# Designing a minibinder for a Caudoviricetes coil containing protein

The target is a coil containing protein from unclassified Caudoviricetes, possibly just one domain of it.

Target sequence: MAHIKGDYNGEWFNLNAESGITTGTAMKLQNQGTYRVVLQESTTEPLQSDWSGEFMTSLLEEEPSKIITEGSATIWARSSVNSTVSIFAQEI

Starting binder: SSNEKFKFPKGMLPEDVRAMFEHTRPELEKLSKEELREVVQNMVKNAKSPEAAEEARRLYRELLKELQ

Co-folded model of the target and the binder:
Amino acid sequence: MAHIKGDYNGEWFNLNAESGITTGTAMKLQNQGTYRVVLQESTTEPLQSDWSGEFMTSLLEEEPSKIITEGSATIWARSSVNSTVSIFAQEI
Amino acid sequence: SSNEKFKFPKGMLPEDVRAMFEHTRPELEKLSKEELREVVQNMVKNAKSPEAAEEARRLYRELLKELQ
Repeated sequence: MAHIKGDYNGEWFNLNAESGITTGTAMKLQNQGTYRVVLQESTTEPLQSDWSGEFMTSLLEEEPSKIITEGSATIWARSSVNSTVSIFAQEI
Repeated sequence: SSNEKFKFPKGMLPEDVRAMFEHTRPELEKLSKEELREVVQNMVKNAKSPEAAEEARRLYRELLKELQ
């Protein structure tokens, strides 16, 4: 398991790389930061103009957690606000 | 063309719209008026609420004034 904490300047970051969890491994993600995070499954880094994906909300909102199934492509993440990200990642 | 590469998640709150617009602003400034309108319409379509949609329209109007 890992806790991703950092400032990514609103850019996409490779969640598998940052967490040390191998691409394709099933995992549970939880946004522990105050700002919403966008998640996108993609074999390549998404364009900076591309914000598509699913929101992982703050813990105070309805959907702060996501399950990533075994066999997924690389998971990319970015904050909707240019600020520090805090994501808990656990292999399942 | 360039408006096809600007994609947005469903359910944006006003703060999401504001943050994404400002992050993308350098690229938006290079678009034609028509291209910019199409991007903003995509933001409106994906807004969670009327308030978020209006934030997108407000930012559009402000950017157009600045480019004149």

Every structure and binding effect here is computed, and none is measured.

## Around the target's Arg36 and Phe55

Were the binder to carry Lys7Ile, Gly11Asp and Leu13Thr, how would it fare against the starting design? Likely far worse. In the original loop, Lys7 pairs its backbone with the target's Ser49 and Trp51, Gly11's backbone hydrogen-bonds to the target's Arg36, and Leu13 rests against that arginine. The variant cannot be placed reliably, and no one swap can be blamed.

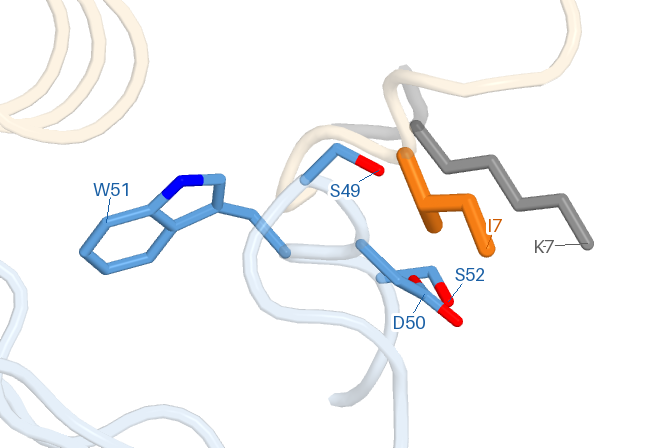
Lys7Ile laid onto the earlier pose beside Ser49, Asp50, Trp51 and Ser52, with the old side chain gray, the new one orange and target residues blue. These views use one predicted model apiece and draw its polar contacts as dashes; the text follows the consensus of the predictions, so the two can differ.

Does Lys48Ala strengthen predicted binding? No, it stays about the same. The binder's loop residue Lys48 forms a salt bridge with the target's Glu62 but also sits near the like-charged Arg36. Alanine keeps no steady contact, so losing an attraction and a repulsion together may cancel out.

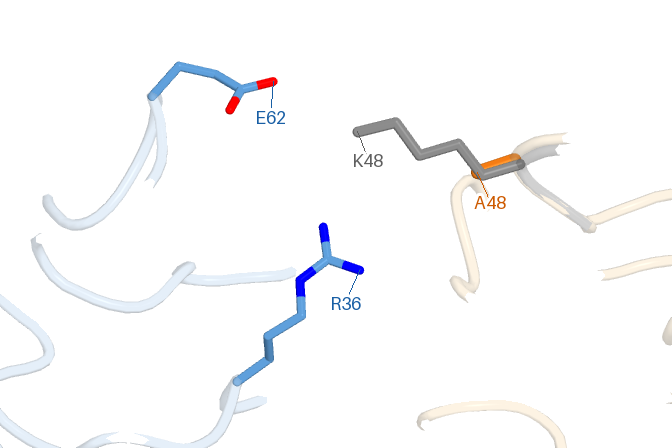
Lys48Ala with the target's Arg36 and Glu62.

How does modelled binding shift, if at all, with Asp16Asn? It shifts downward. Asp16, in the binder's first helix, forms a salt bridge with the target's Arg36, touches Phe55 and hydrogen-bonds to Ser80. Neutral asparagine still meets Phe55, but manages only a hydrogen bond to Arg36 and loses Ser80. The negative charge seems to matter.

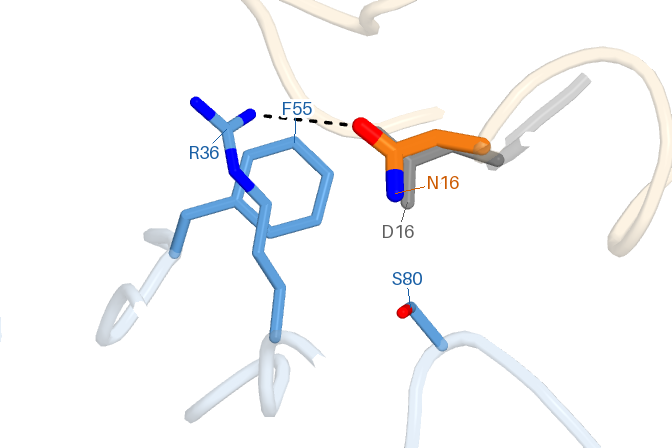
Asp16Asn with the target's Arg36, Phe55 and Ser80.

What is the expected effect of Pro9Lys? It is expected to diminish binding sharply. The binder's Pro9 lies against the target's Trp51 and Phe55, and with lysine no dependable pose emerges. A compact ring that stiffens the loop probably suits this aromatic patch better than a flexible, charged chain.

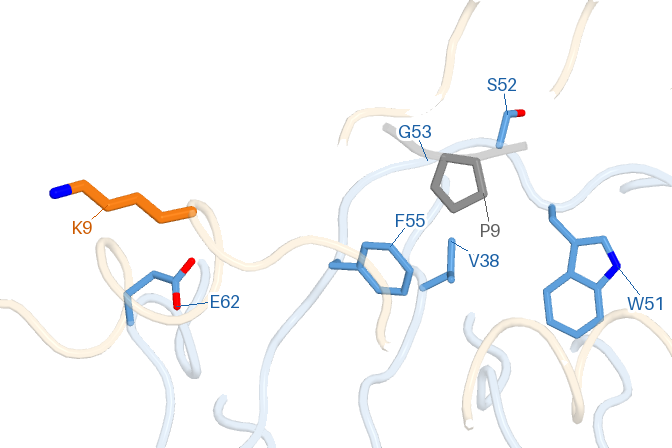
Pro9Lys laid onto the earlier pose, near target residues including Val38, Trp51 and Phe55.

## The binder's Phe8 and Asp16

Is the Phe8Ala variant predicted to bind the target worse? Yes, far worse. The binder's loop residue Phe8 leans on the target's Trp51, which alanine only grazes. The nearby Lys5 and Lys7 also lose their backbone hydrogen bonds to the target's Ser49, suggesting that the ring holds this stretch of loop in place.

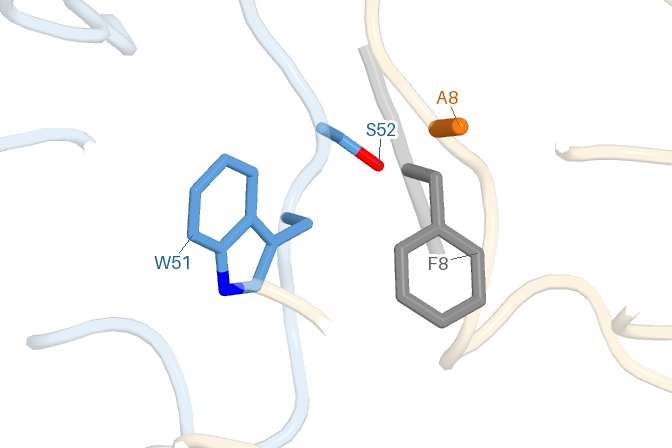
Phe8Ala with the target's Trp51 and Ser52.

Is the combination of Phe6Ile, Phe8Tyr and Asp16Asn a predicted upgrade over the running best? No, it's a steep downgrade, with no trustworthy pose. It alters the binder's contacts with the target's Ser49, Trp51 and Arg36 at once. Asp16Asn is unfavorable alone, but the share of each loop swap is unknown.

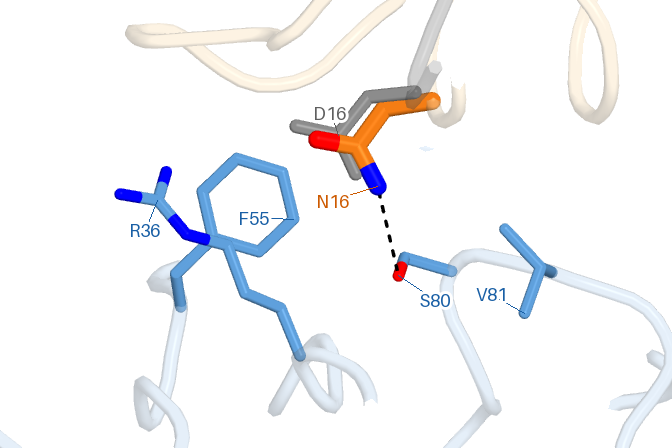
Asp16Asn with the target's Arg36, Phe55, Ser80 and Val81.

With Asp16Ser, how would the binder fare relative to the running best? Likely far worse, and its position on the target becomes uncertain. Serine is uncharged and shorter than asparagine, so it may struggle even to reach the target's Arg36.

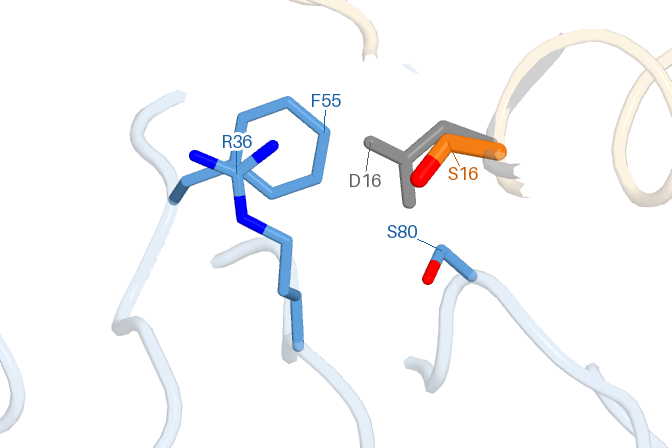
Asp16Ser laid onto the earlier pose beside the target's Arg36, Phe55 and Ser80.

Does Phe8Met strengthen computed binding? No, it gets much weaker. Methionine merely brushes the target's Trp51 and Ser52, while the binder's Lys7 loses its backbone pairing with Ser49. Being hydrophobic is apparently not enough, and the ring's flat, rigid shape may be what counts.

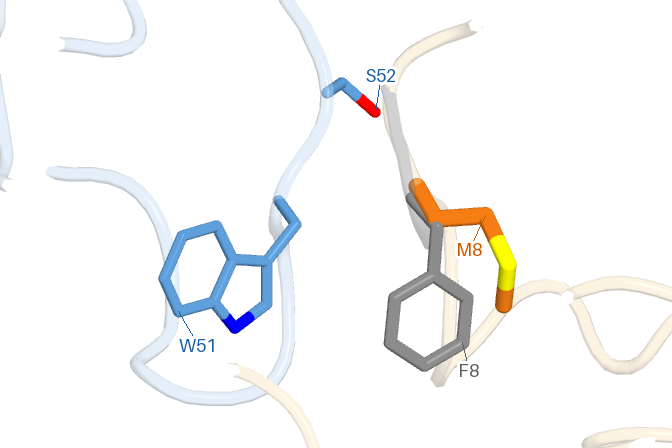
Phe8Met with the target's Trp51 and Ser52.

## The first helix and the loop before it

Which way, if any, does predicted binding move with Glu27Leu? It moves upward, and this variant becomes the running best. Glu27, in the binder's first helix, hardly reaches the target's Ser49, whereas leucine settles against both Gln48 and Ser49. A nonpolar side chain plausibly covers this edge without the cost of stripping water from a charge.

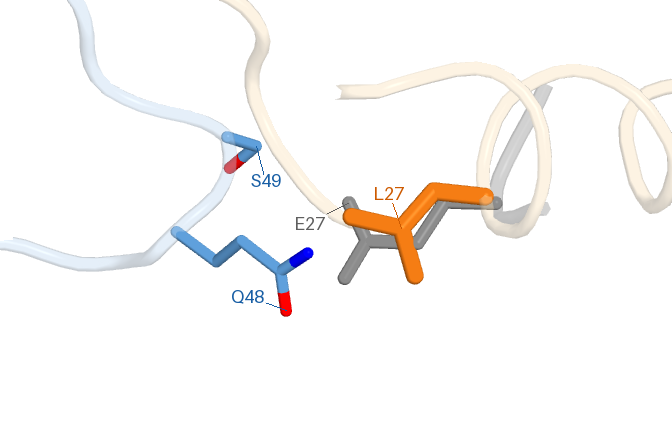
Glu27Leu with the target's Gln48 and Ser49.

What should we expect from Phe8Gln? A large drop in predicted binding, with no reliable pose. A flexible, polar side chain is presumably a poor substitute for a ring against the target's Trp51.

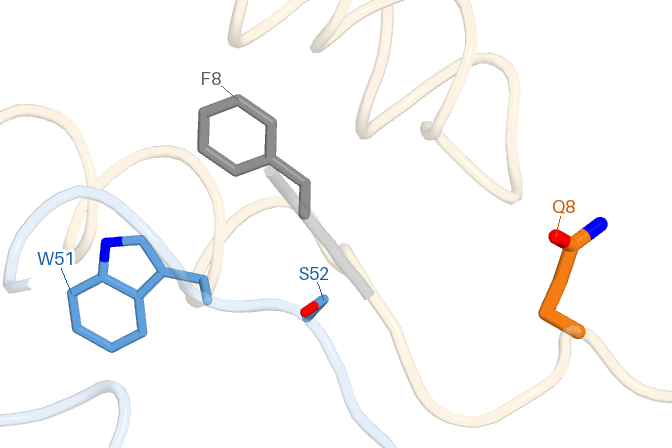
Phe8Gln laid onto the earlier pose beside the target's Trp51 and Ser52.

Is a variant with Phe6Lys, Pro9Leu and Lys48Arg expected to bind worse? Yes, much worse, and it cannot be positioned with confidence. Arginine preserves the charge at binder position 48, but the other swaps remove the rings that meet the target's Ser49, Trp51 and Phe55. Those are the likelier culprits, though neither is tested alone.

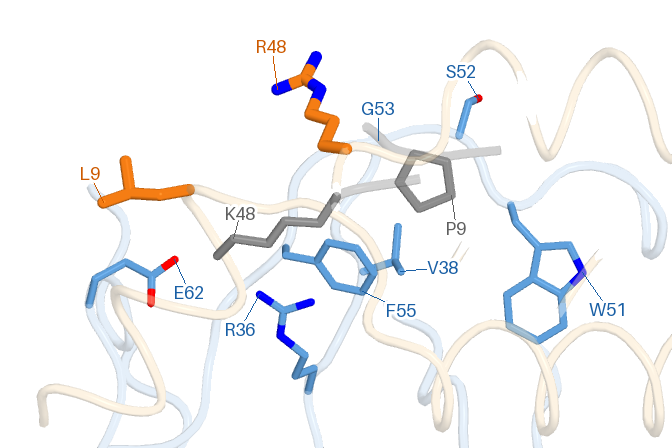
Pro9Leu and Lys48Arg laid onto the earlier pose, near target residues including Arg36, Trp51, Phe55 and Glu62.

Do Lys7Val, Pro9Leu and Asp16Gln together upgrade the running best? No, they are a large predicted downgrade, again without a credible pose. The binder gives up both its proline against the target's aromatic patch and its charge opposite Arg36. Either could contribute, as could valine in the backbone-paired stretch.

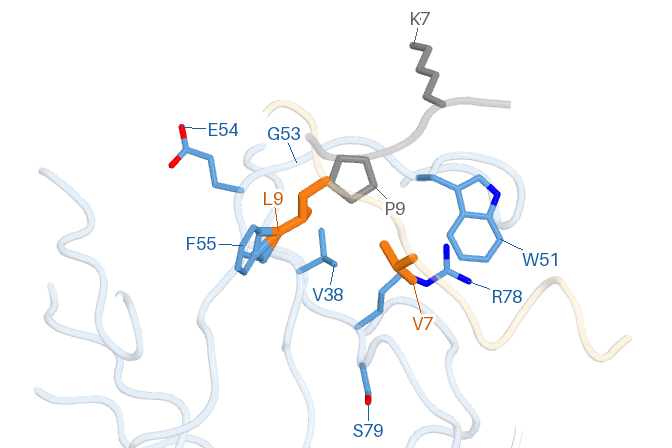
Pro9Leu and Lys7Val, with target residues including Val38, Trp51, Phe55 and Arg78.

Were the binder to carry Asp16Glu, how would it compare with the running best? Likely better, so the swap is carried forward alongside Leu27. Glutamate keeps the salt bridge to the target's Arg36, the hydrogen bond to Ser80 and the contact with Phe55, and adds packing against Ser80 and Val81. The same charge with longer reach seems to fit well, even though the binder's Met12 and Met20 lose touch with Phe55.

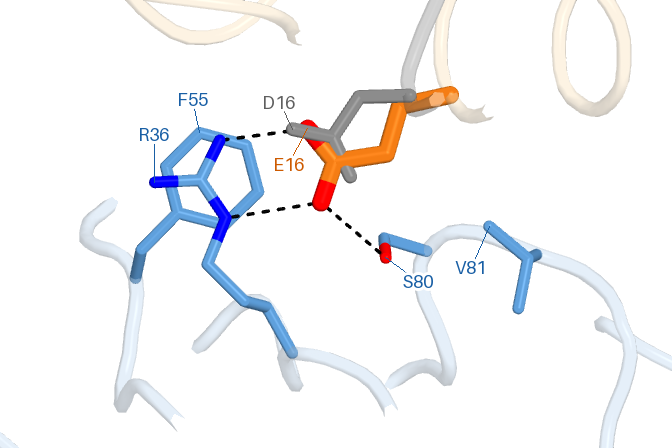
Asp16Glu with the target's Arg36, Phe55, Ser80 and Val81.

Does Phe8Gln strengthen predicted binding now that Glu16 is in place? No, it becomes far weaker, and the pose is unresolved. The extra helix contacts apparently cannot make up for the missing ring against the target's Trp51.

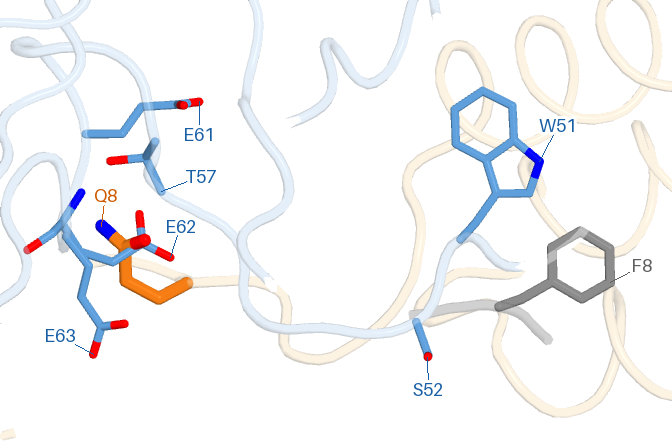
Phe8Gln laid onto the earlier pose, near target residues including Trp51, Ser52 and Glu62.

## Along the target's Gln48 to Trp51

How does computed binding shift with Lys5Ser? It doesn't shift appreciably, and the running best stands. This binder loop position hydrogen-bonds to the target's Ser49 through its backbone, which serine does just as lysine did. That probably explains the tolerance.

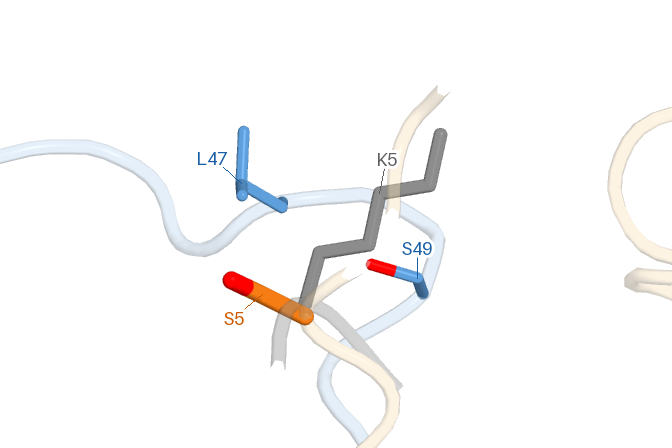
Lys5Ser with the target's Leu47 and Ser49.

What effect is Lys7His expected to have? It is expected to diminish binding. Histidine retains the backbone pairing with the target's Ser49 and Trp51 and the contact with Asp50. The binder's Thr24 loses its hydrogen bond to Trp51, but that also happens with the neutral Lys48Ala and Lys5Ser swaps, so the contacts leave this decline unexplained.

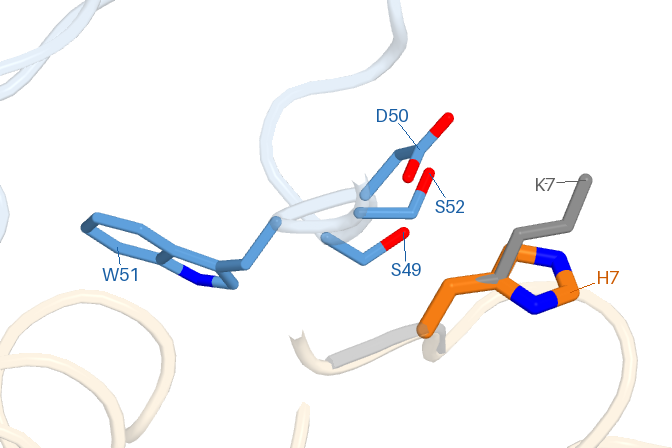
Lys7His with the target's Ser49, Asp50, Trp51 and Ser52.

Is a variant with Lys7Ser, Thr24Asp and Asn42Asp predicted to bind worse? No, better, and it becomes the running best. Ser7 preserves lysine's contacts, while position 42, in the second helix, has no steady target contact either way. In the first helix, Asp24 keeps threonine's hydrogen bond to the target's Trp51, packs against that ring and adds a hydrogen bond to Gln48.

The binder's His23 also trades its hydrogen bond with the target's Arg78 for one to the backbone of Asn9, and now touches Gln48. This richer network may explain the gain, but no swap can be credited alone.

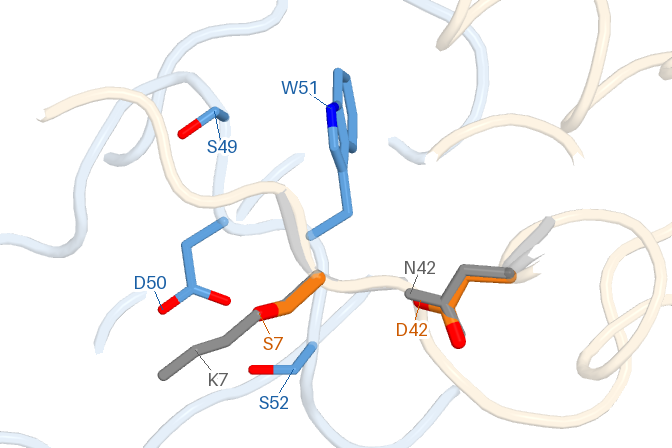
Lys7Ser and Asn42Asp, with the target's Ser49, Asp50, Trp51 and Ser52.

Are Lys5Ala, Phe8Leu and Met20Phe together an upgrade? No, they are a severe predicted downgrade with no convincing pose. Losing Phe8 fits the earlier results at that position, but phenylalanine might also crowd the space where the binder's Met20 meets the target's Trp51 and Ser80. The effects cannot be separated.

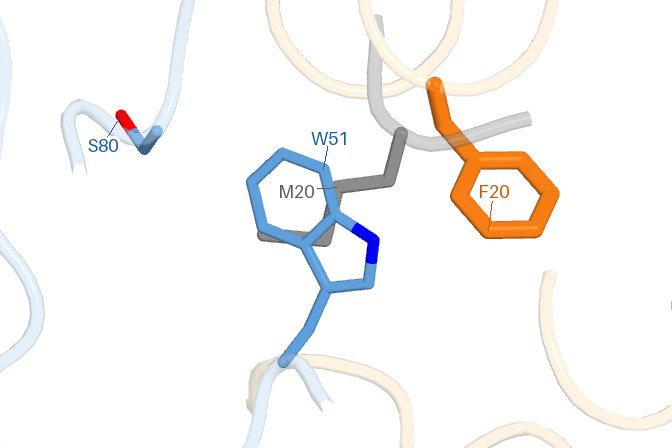
Met20Phe with the target's Trp51 and Ser80.

## The whole interface

The best design overall carries Lys7Ser, Asp16Glu, Thr24Asp, Glu27Leu and Asn42Asp. It is predicted to bind far better than the starting design, with a confidently modelled interface.

Final binder: SSNEKFSFPKGMLPEEVRAMFEHDRPLLEKLSKEELREVVQDMVKNAKSPEAAEEARRLYRELLKELQ

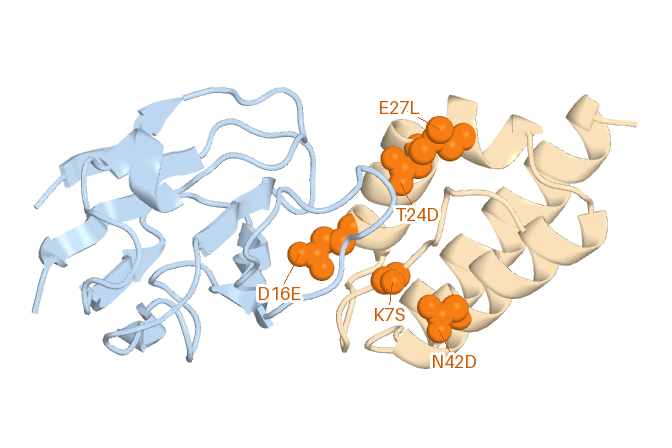
The final complex, with the target pale blue, the binder pale orange and side chains that differ from the start as orange spheres.

The predictions favor a binder that surrounds the target's Trp51. In the loop, that means phenylalanine at position 8 and proline at 9, which also meets Phe55. The backbone at binder positions 5 and 7 hydrogen-bonds to the target, and serine is accommodated at both, though at 7 it is tested only with other swaps.

From the first helix, they favor a negative charge at position 16 facing the target's Arg36, with glutamate ahead of aspartate, and leucine over glutamate at 27 beside Gln48. The best design also sets Met20, His23 and Asp24 against Trp51, although their individual contributions are untested. The binder's Lys48 appears dispensable.

The predictions argue against replacing Phe8, even with hydrophobic methionine, and against lysine at 9, histidine at 7 or a neutral side chain at 16.